Redesigning a minibinder against a HIT domain-containing protein

The starting design was an 89-residue minibinder with three helices, modelled against a HIT domain-containing protein from Bacillales.

Target sequence: MTVNHKLEGMECMGCALAKKDLSVHVVYEDEFVCCILDHDPFNEGHTLILPKQHFRYVDEFDSETAIAVMKASQLLSKALKNIFNPNGITVCQNGGTIDELSHYHMHIVPRYENQSFASFYTEEPWDNEDLKEKLPRTRNELAKVISELF

Starting binder: SRRRGRRLAFRAQKFLDLAEYLLEMAAEAGETSEVSLRIQAKVRAQLAATKRLLALIEAYAQAAGGGDPDAIDDAVVDELQRQFEEIKQ

In silico complex, binder last:
Amino acid sequence: MTVNHKLEGMECMGCALAKKDLSVHVVYEDEFVCCILDHDPFNEGHTLILPKQHFRYVDEFDSETAIAVMKASQLLSKALKNIFNPNGITVCQNGGTIDELSHYHMHIVPRYENQSFASFYTEEPWDNEDLKEKLPRTRNELAKVISELF
Amino acid sequence: SRRRGRRLAFRAQKFLDLAEYLLEMAAEAGETSEVSLRIQAKVRAQLAATKRLLALIEAYAQAAGGGDPDAIDDAVVDELQRQFEEIKQ
């Protein structure tokens, strides 16, 4: 009997998060994507959209994944605007050596005019312990609002 | 200014923090499925490897001058970055 070597090493941290094989703060999920709160948020409501398949960059998506990622970003943007009334929303992906995960994840981040525009990309820790402590409450509120948008 | 060593140290620290967070969440949730336990074991190995990488970055920063990661030679940073990319797999 031949061992299927393709199954070995396919358990990247991002894949595990997207499949919910480890506990995370899920706010929305469908067949193709899982949306979780960032554990190290820049602002309250900072969310990640992870495709369930392992992709590294946006140009790797099949059409169904591309549609699902964009639809999730629409839902998250609406919900974040509803809850937090931000001045704007940052939508971005950081790939390659400039990110800590090799699995594609789109950031959806509420932004405010009283914060430096560039501070999201600082290479210094943010002062966000209060936001980290609030993650369960933020998750519950965001998931509730998203469910009401259906 | 050039901050390649500092960027590597920062990204490695963020990965370490994520690994610790995920293991804490798994412990709090009481995750005992076979798949979750296998993934936790991999995350623990990645955590240990990242701690060793951060210690190595610190050692090179001391050797290069006063513990400043920005003083680490670019060729050394390239190799350490390659090791970090391997850890993330």
């Amino acid at each position: 009997m031949t061992v299927n070597h393709k199954l070995e090493g396919m358990e990247c941290m991002g894949c595990a998060l997207a499949k919910k094989d480890l506990s995370v703060h899920v706010v929305y999920e469908d067949e193709f994507v899982c949306c979780i709160l960032d554990h190290d948020p820049f602002n309250e409501g900072h969310t990640l959209i992870l495709p369930k398949q392992h992709f590294r960059y946006v140009d790797e998506f099949d059409s169904e994944t591309a549609i699902a990622v964009m639809k999730a970003s629409q839902l998250l943007s609406k919900a974040l605007k509803n809850i937090f009334n931000p001045n704007g929303i940052t939508v971005c992906q950081n790939g390659g050596t400039i990110d800590e995960l090799s699995h594609y994840h789109m950031h959806i981040v509420p932004r405010y005019e009283n914060q430096s525009f560039a501070s999201f990309y600082t290479e210094e820790p943010w002062d966000n312990e209060d936001l980290k402590e609030k993650l369960p409450r933020t998750r519950n509120e965001l998931a509730k609002v998203i469910s009401e948008l259906f | 200014s050039r901050r390649r060593g500092r960027r590597l140290a920062f990204r490695a620290q963020k990965f370490l923090d994520l690994a610790e967070y995920l293991l804490e969440m798994a412990a709090e949730a009481g995750e005992t499925s076979e798949v979750s336990l296998r993934i936790q074991a991999k995350v623990r190995a990645q955590l240990a490897a990242t701690k060793r990488l951060l210690a190595l970055i610190e050692a090179y920063a001391q050797a290069a001058g006063g513990g400043d990661p920005d003083a680490i030679d670019d060729a050394v940073v390239d190799e350490l970055q390659r090791q970090f990319e391997e850890i993330k797999q």

Helix 1 made most of the interface, lying across a site built largely from loops. Binder R7, R11 and K14 paired with the acidic target residues E123, E100 and D40, while binder F15, L18 and L22 gathered around target M13. The following loop and helix 2 met target D21 to S23, and helix 3 reached target T97 to E100.

All structures and outcomes here came from computational prediction, and none was confirmed by experiment. Each step made one or more swaps in the template, the best design up to that point, and was compared with it.

Step 1. The binder received F15R, L22W and Q81N. Its F15 had rested on target M13 and E100, its L22 on target M13, L17 and L22, and its Q81 on target T97. The variant ranked far worse and was dropped. It could not be placed reliably on the target, so its contacts were unknown. Adding charge and bulk beside a hydrophobic patch may have been responsible.

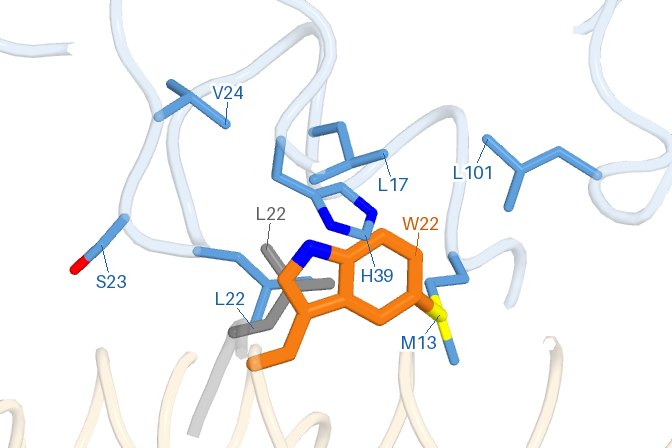
Binder swap L22W near target M13, L17 and L22, with the old side chain gray, the new one orange and target residues blue. Dashes in these pictures mark polar contacts in a single prediction; the text follows the consensus of the predictions, so the two can differ.

Step 2. R3T, R11E and E31H came together. Binder R3 had grazed target E123, R11 had contacted target I98 and formed a salt bridge with E100, and E31 had lain against target L22 and S23. Predicted affinity decreased. Binder H31 kept both neighbours, but the new E11 put a negative charge near target E100, and binder K14 lost its salt bridge. Repulsion from the acidic loop was a likely contributor.

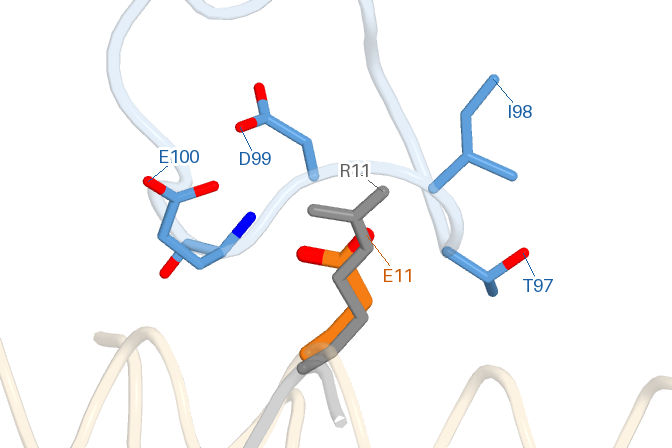
Binder swap R11E beside target I98, D99 and E100.

Step 3. The swaps were L22A, A26S and E31L. Binder L22 had touched target M13, L17 and L22, A26 had lacked a steady partner, and E31 had hydrogen-bonded to target S23. This design came out ahead in the prediction and became the template. Binder A22 touched only target L22, S26 bonded to the backbone of target S23, and L31 covered target L22 and S23. Binder L18 also reached target L17, suggesting that helix 1 had settled more closely.

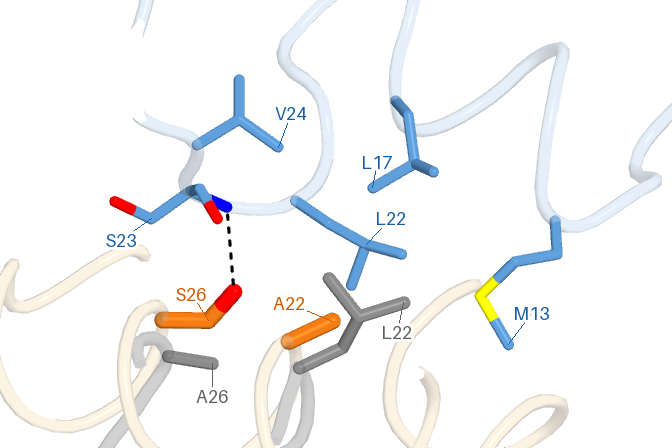
Binder swaps L22A and A26S with target M13, L17, L22 and S23.

Step 4. R38K, K42N and F84Y were combined. Binder R38 had formed a salt bridge with target E11, K42 had bonded to that residue's backbone, and F84 had brushed target D99 and E100. The set was predicted to weaken binding. Although binder Y84 bonded to the backbone of target E100, neither K38 nor N42 held target E11, probably because the shorter side chains lacked the reach.

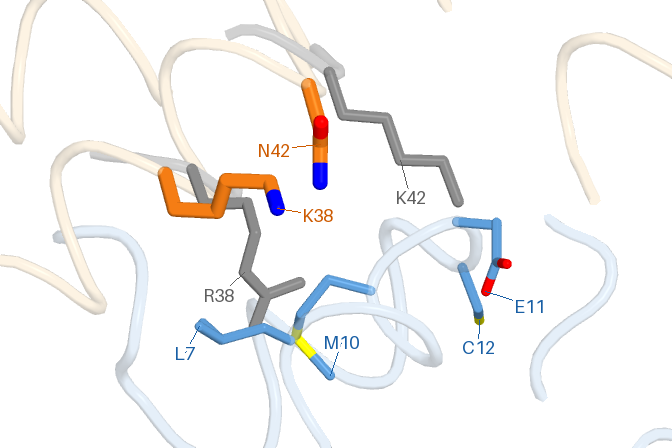
Binder swaps K42N and R38K near target L7, M10 and E11.

Step 5. Y21L replaced a binder tyrosine that lay against target H25 and H39 and hydrogen-bonded to the former. It ranked worse. Leucine retained only the contact with target H39. Having neither a ring nor a hydroxyl, it apparently could not engage both histidines.

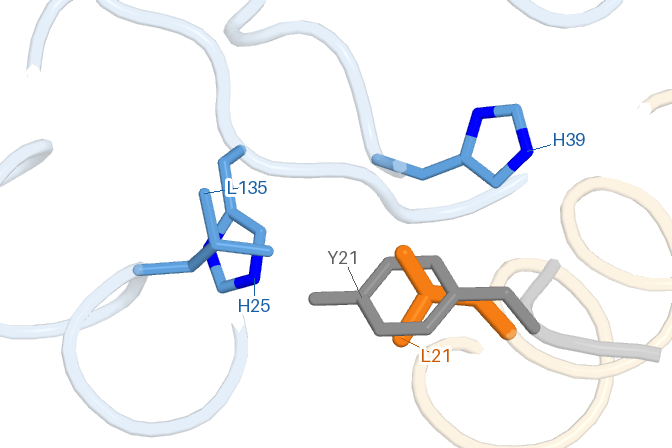
Binder swap Y21L with target H25, H39 and L135.

Step 6. A22L restored the original leucine where binder alanine had touched target L22. Predicted affinity fell, and alanine stayed. Leucine regained target M13 and L17, but binder L18 lost target L17 and binder Y21 lost target H25. This single reversal suggested that a small residue here helped by letting its neighbours fit, even though it made fewer contacts itself.

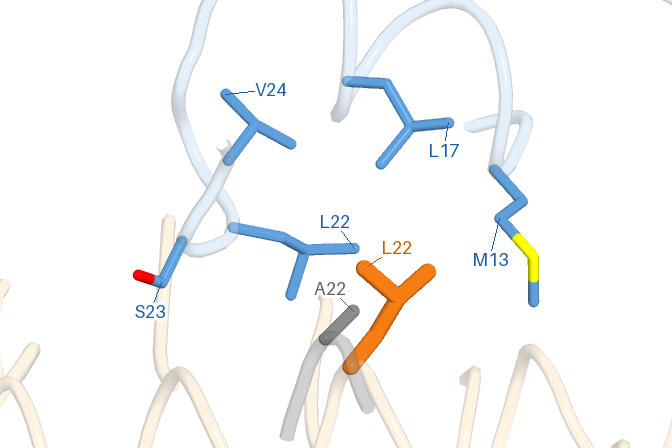
Binder swap A22L among target M13, L17 and L22.

Step 7. E85D shortened a helix 3 side chain that leaned on target T97. The ranking was essentially unchanged, and the template was retained. Aspartate only skimmed target T97, which implied that this contact contributed little.

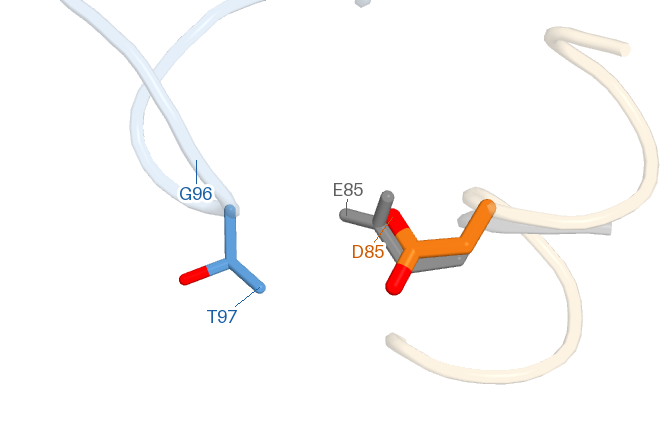
Binder swap E85D beside target G96 and T97.

Step 8. M25G removed a helix 1 side chain that stretched over target S23, V24 and H25. The swap was predicted to strengthen binding and was carried forward. Glycine made only glancing contact with target S23, and binder Y21 and I39 also lost some packing. The contacts did not explain the gain, though relief of crowding was one possibility.

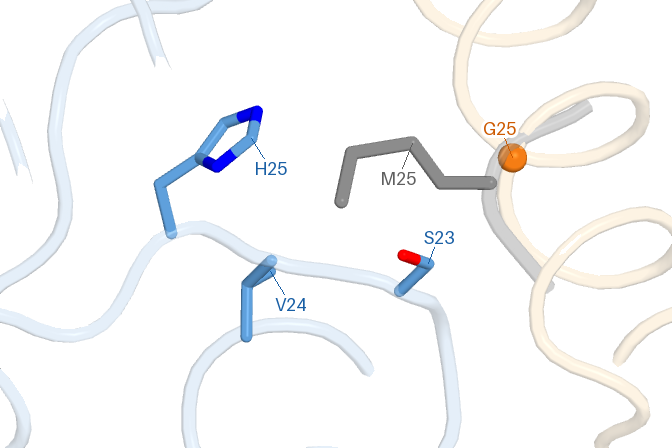
Binder swap M25G alongside target S23, V24 and H25.

Step 9. V43T put a hydroxyl in place of a methyl group where helix 2 met target M13 and L22. Predicted affinity stayed about level, and valine was kept. Threonine touched both residues more lightly, so close packing here seemed dispensable.

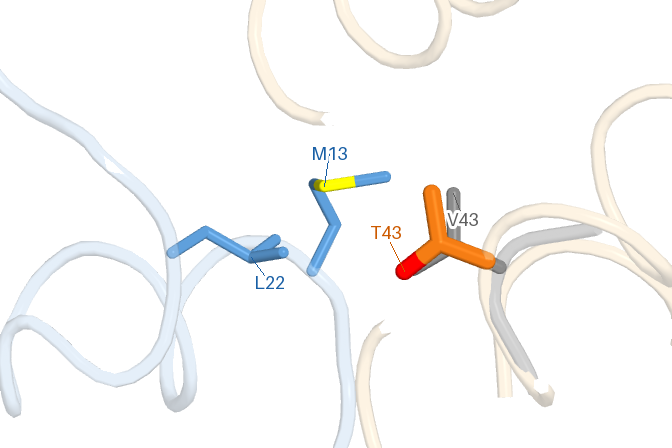
Binder swap V43T facing target M13 and L22.

Step 10. A19Y enlarged a helix 1 residue that had scarcely reached target M13. The variant came out far behind in the prediction. Tyrosine pressed against target M13, but binder F15 and L18 both lost that methionine, and binder A22 lost target L22. The ring probably acted as a wedge, displacing the hydrophobic contacts around it.

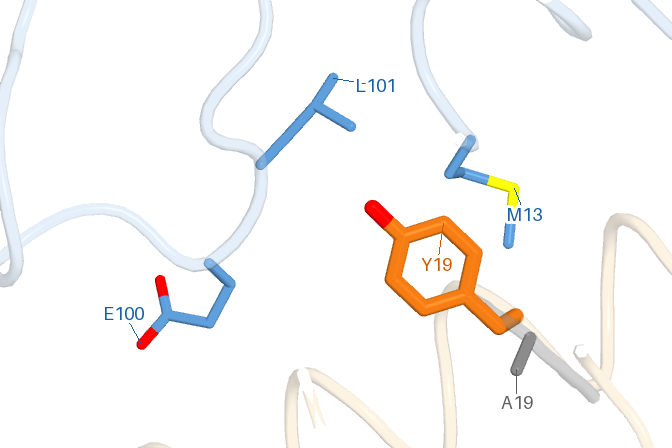
Binder swap A19Y near target M13, E100 and L101.

Step 11. A9L, L31E and R38K were made together. Binder A9 had no regular partner, L31 had covered target L22 and S23, and R38 had paired with target E11. Predicted affinity decreased sharply. None of the new side chains held a steady contact. The likely cost was losing both the loop's packing and the salt bridge, though their shares could not be separated.

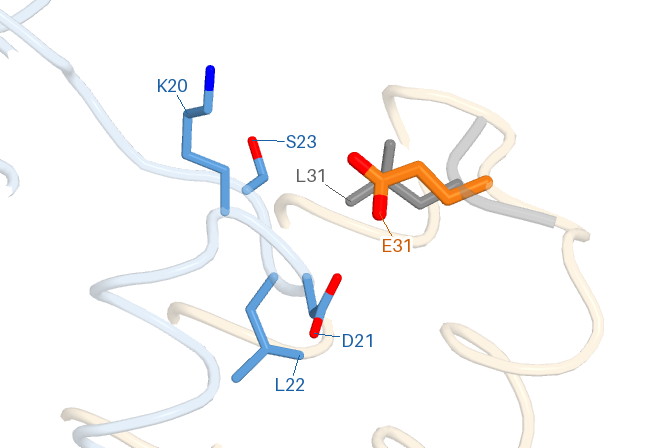
Binder swap L31E with target K20, D21, L22 and S23.

Step 12. L31K changed only the binder loop leucine that sat on target L22 and S23. It was expected to reduce affinity. Lysine left those residues for a hydrogen bond to the backbone of target K20. Since neither charge had preserved the packing in this template, the position appeared to prefer a hydrophobic side chain.

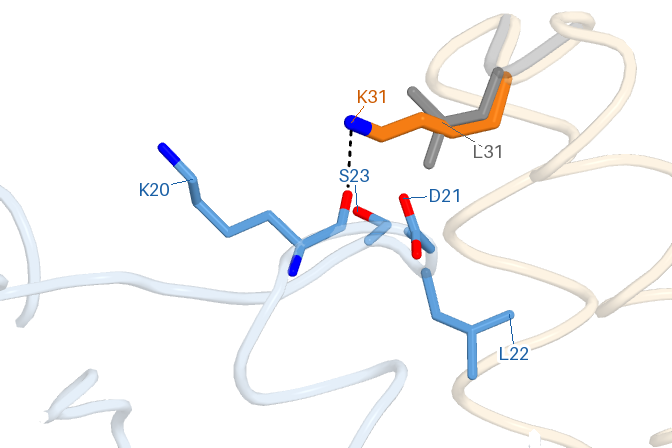
Binder swap L31K with target K20, D21, L22 and S23.

Step 13. The swaps were Y21F, Q46I and K88R. Binder Y21 had hydrogen-bonded to target H25, Q46 had grazed target M13, and K88 had engaged target E100 and the backbone of D99. The design ranked worse. Binder F21 lay on target H39 and L135 without the hydrogen bond, I46 found no partner, and R88 bonded to target G96, D99 and S102. The missing hydroxyl may have mattered, as in step 5, but binder R38 also lost its salt bridge.

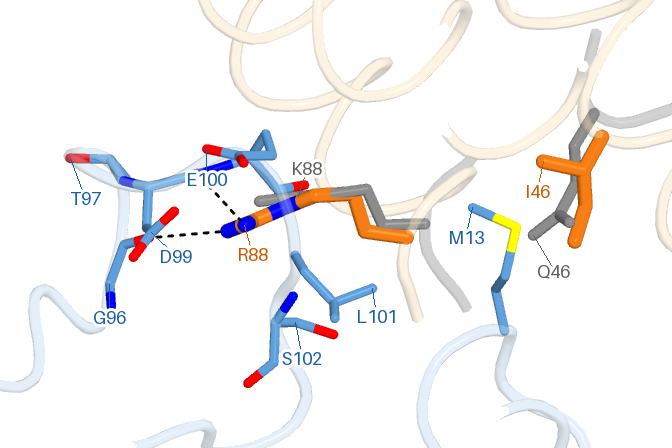
Binder swaps K88R and Q46I with target M13, G96, D99 and S102.

Step 14. F10M, K42L and K88H altered all three helices. Binder F10 had rested on target E123 and E124, while K42 and K88 had bonded to the backbones of target E11 and D99. The combination was predicted to weaken binding greatly. Binder M10 kept only target E123, L42 touched target E11 without a hydrogen bond, and H88 bonded to target S102 instead. Losses at several separate sites probably added up.

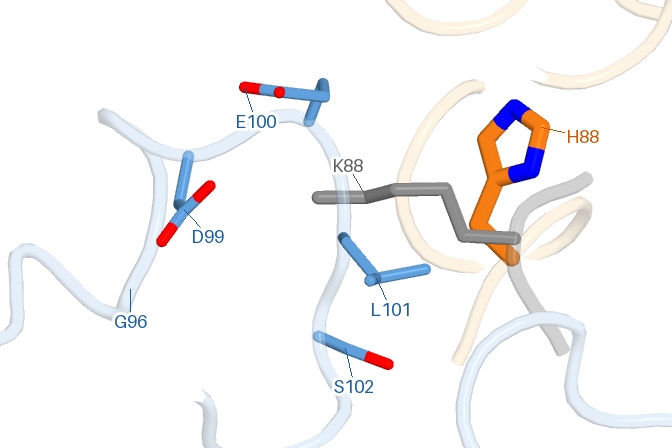
Binder swap K88H near target D99, E100 and S102.

Step 15. R11L, V35A and I39A were introduced. Binder R11 had contacted target I98 to E100, with a hydrogen bond and a salt bridge, V35 had brushed target D21, and I39 had touched target E11 and L22. Predicted affinity increased, and all three swaps entered the template. Binder L11 lay along target I98 to E100, A35 still brushed target D21, and A39 kept target L22. Binder K88 gained a bond to target G96, while R38 lost its salt bridge. Nonpolar packing may have compensated for the lost charge at position 11, or the smaller helix 2 residues may have eased the fit.

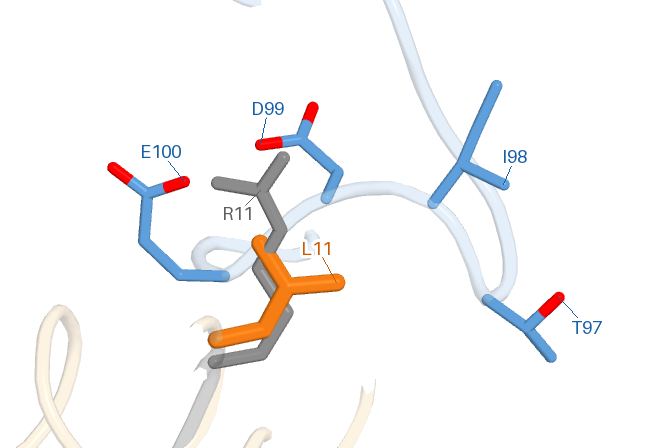
Binder swap R11L beside target I98, D99 and E100.

Step 16. S26H, Q40Y and E85L were applied. Binder S26 had bonded to the backbone of target S23, Q40 had skimmed target L22, and E85 had leaned on target T97. The variant came out behind in the prediction. All three replacements made only faint contacts. Loss of the serine's hydrogen bond was a plausible cause, since loosening the contact with target T97 had mattered little in step 7.

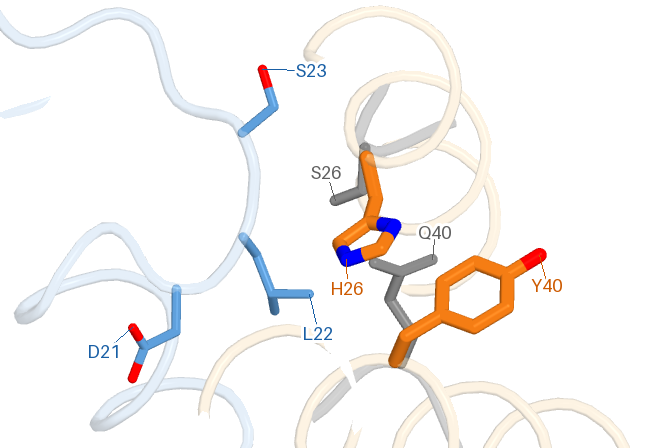
Binder swaps S26H and Q40Y near target D21, L22 and S23.

Step 17. R3K, R6P and K88R were combined. Binder R3 had formed a salt bridge with target E123, R6 had grazed target E123 and E124, and K88 had contacted target G96, D99, E100 and S102. The design ranked far worse, and no dependable arrangement of the complex emerged. Proline, which lacks a backbone amide hydrogen, may have disrupted the start of helix 1, although the other swaps could not be excluded.

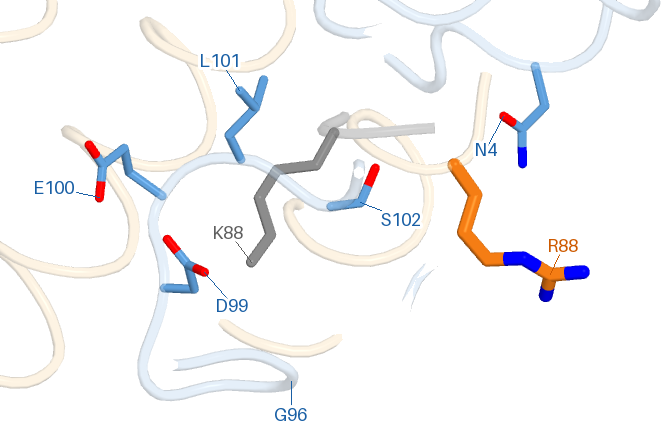
Binder swap K88R, with the variant laid onto the template's pose, near target G96, D99, E100 and S102.

The best design was the template from step 15, which ranked far better than the start. It carried R11L, L22A, M25G, A26S, E31L, V35A and I39A, and its interface was predicted with confidence.

Final binder: SRRRGRRLAFLAQKFLDLAEYALEGSAEAGLTSEASLRAQAKVRAQLAATKRLLALIEAYAQAAGGGDPDAIDDAVVDELQRQFEEIKQ

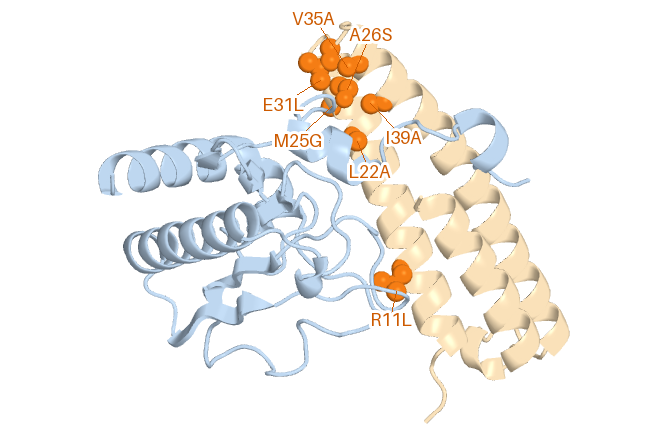
The whole final complex, with the target pale blue, the binder pale orange and side chains that differ from the start as orange spheres.

The predictions favored an interface carried by helix 1, with hydrophobic binder F15 and L18 on target M13 and a tyrosine at binder position 21 engaging target H25 and H39. Small residues suited binder positions 19, 22 and 25. Leucine suited binder position 31, over target L22 and S23, while serine at 26, leucine at 11 and alanines at 35 and 39 were favored as parts of combined swaps.

Around this centre, the favored design kept binder F10 on target E123 and E124, binder R3 and R7 paired with target E123, and binder K14 paired with target D40. Lysines at binder positions 42 and 88 reached the backbone of target loops. The predictions argued against bulk at binder positions 19 and 22, charge at 31 and loss of the tyrosine at 21. Less directly, they also disfavored an acid facing target E100, shorter side chains facing target E11, and proline in helix 1.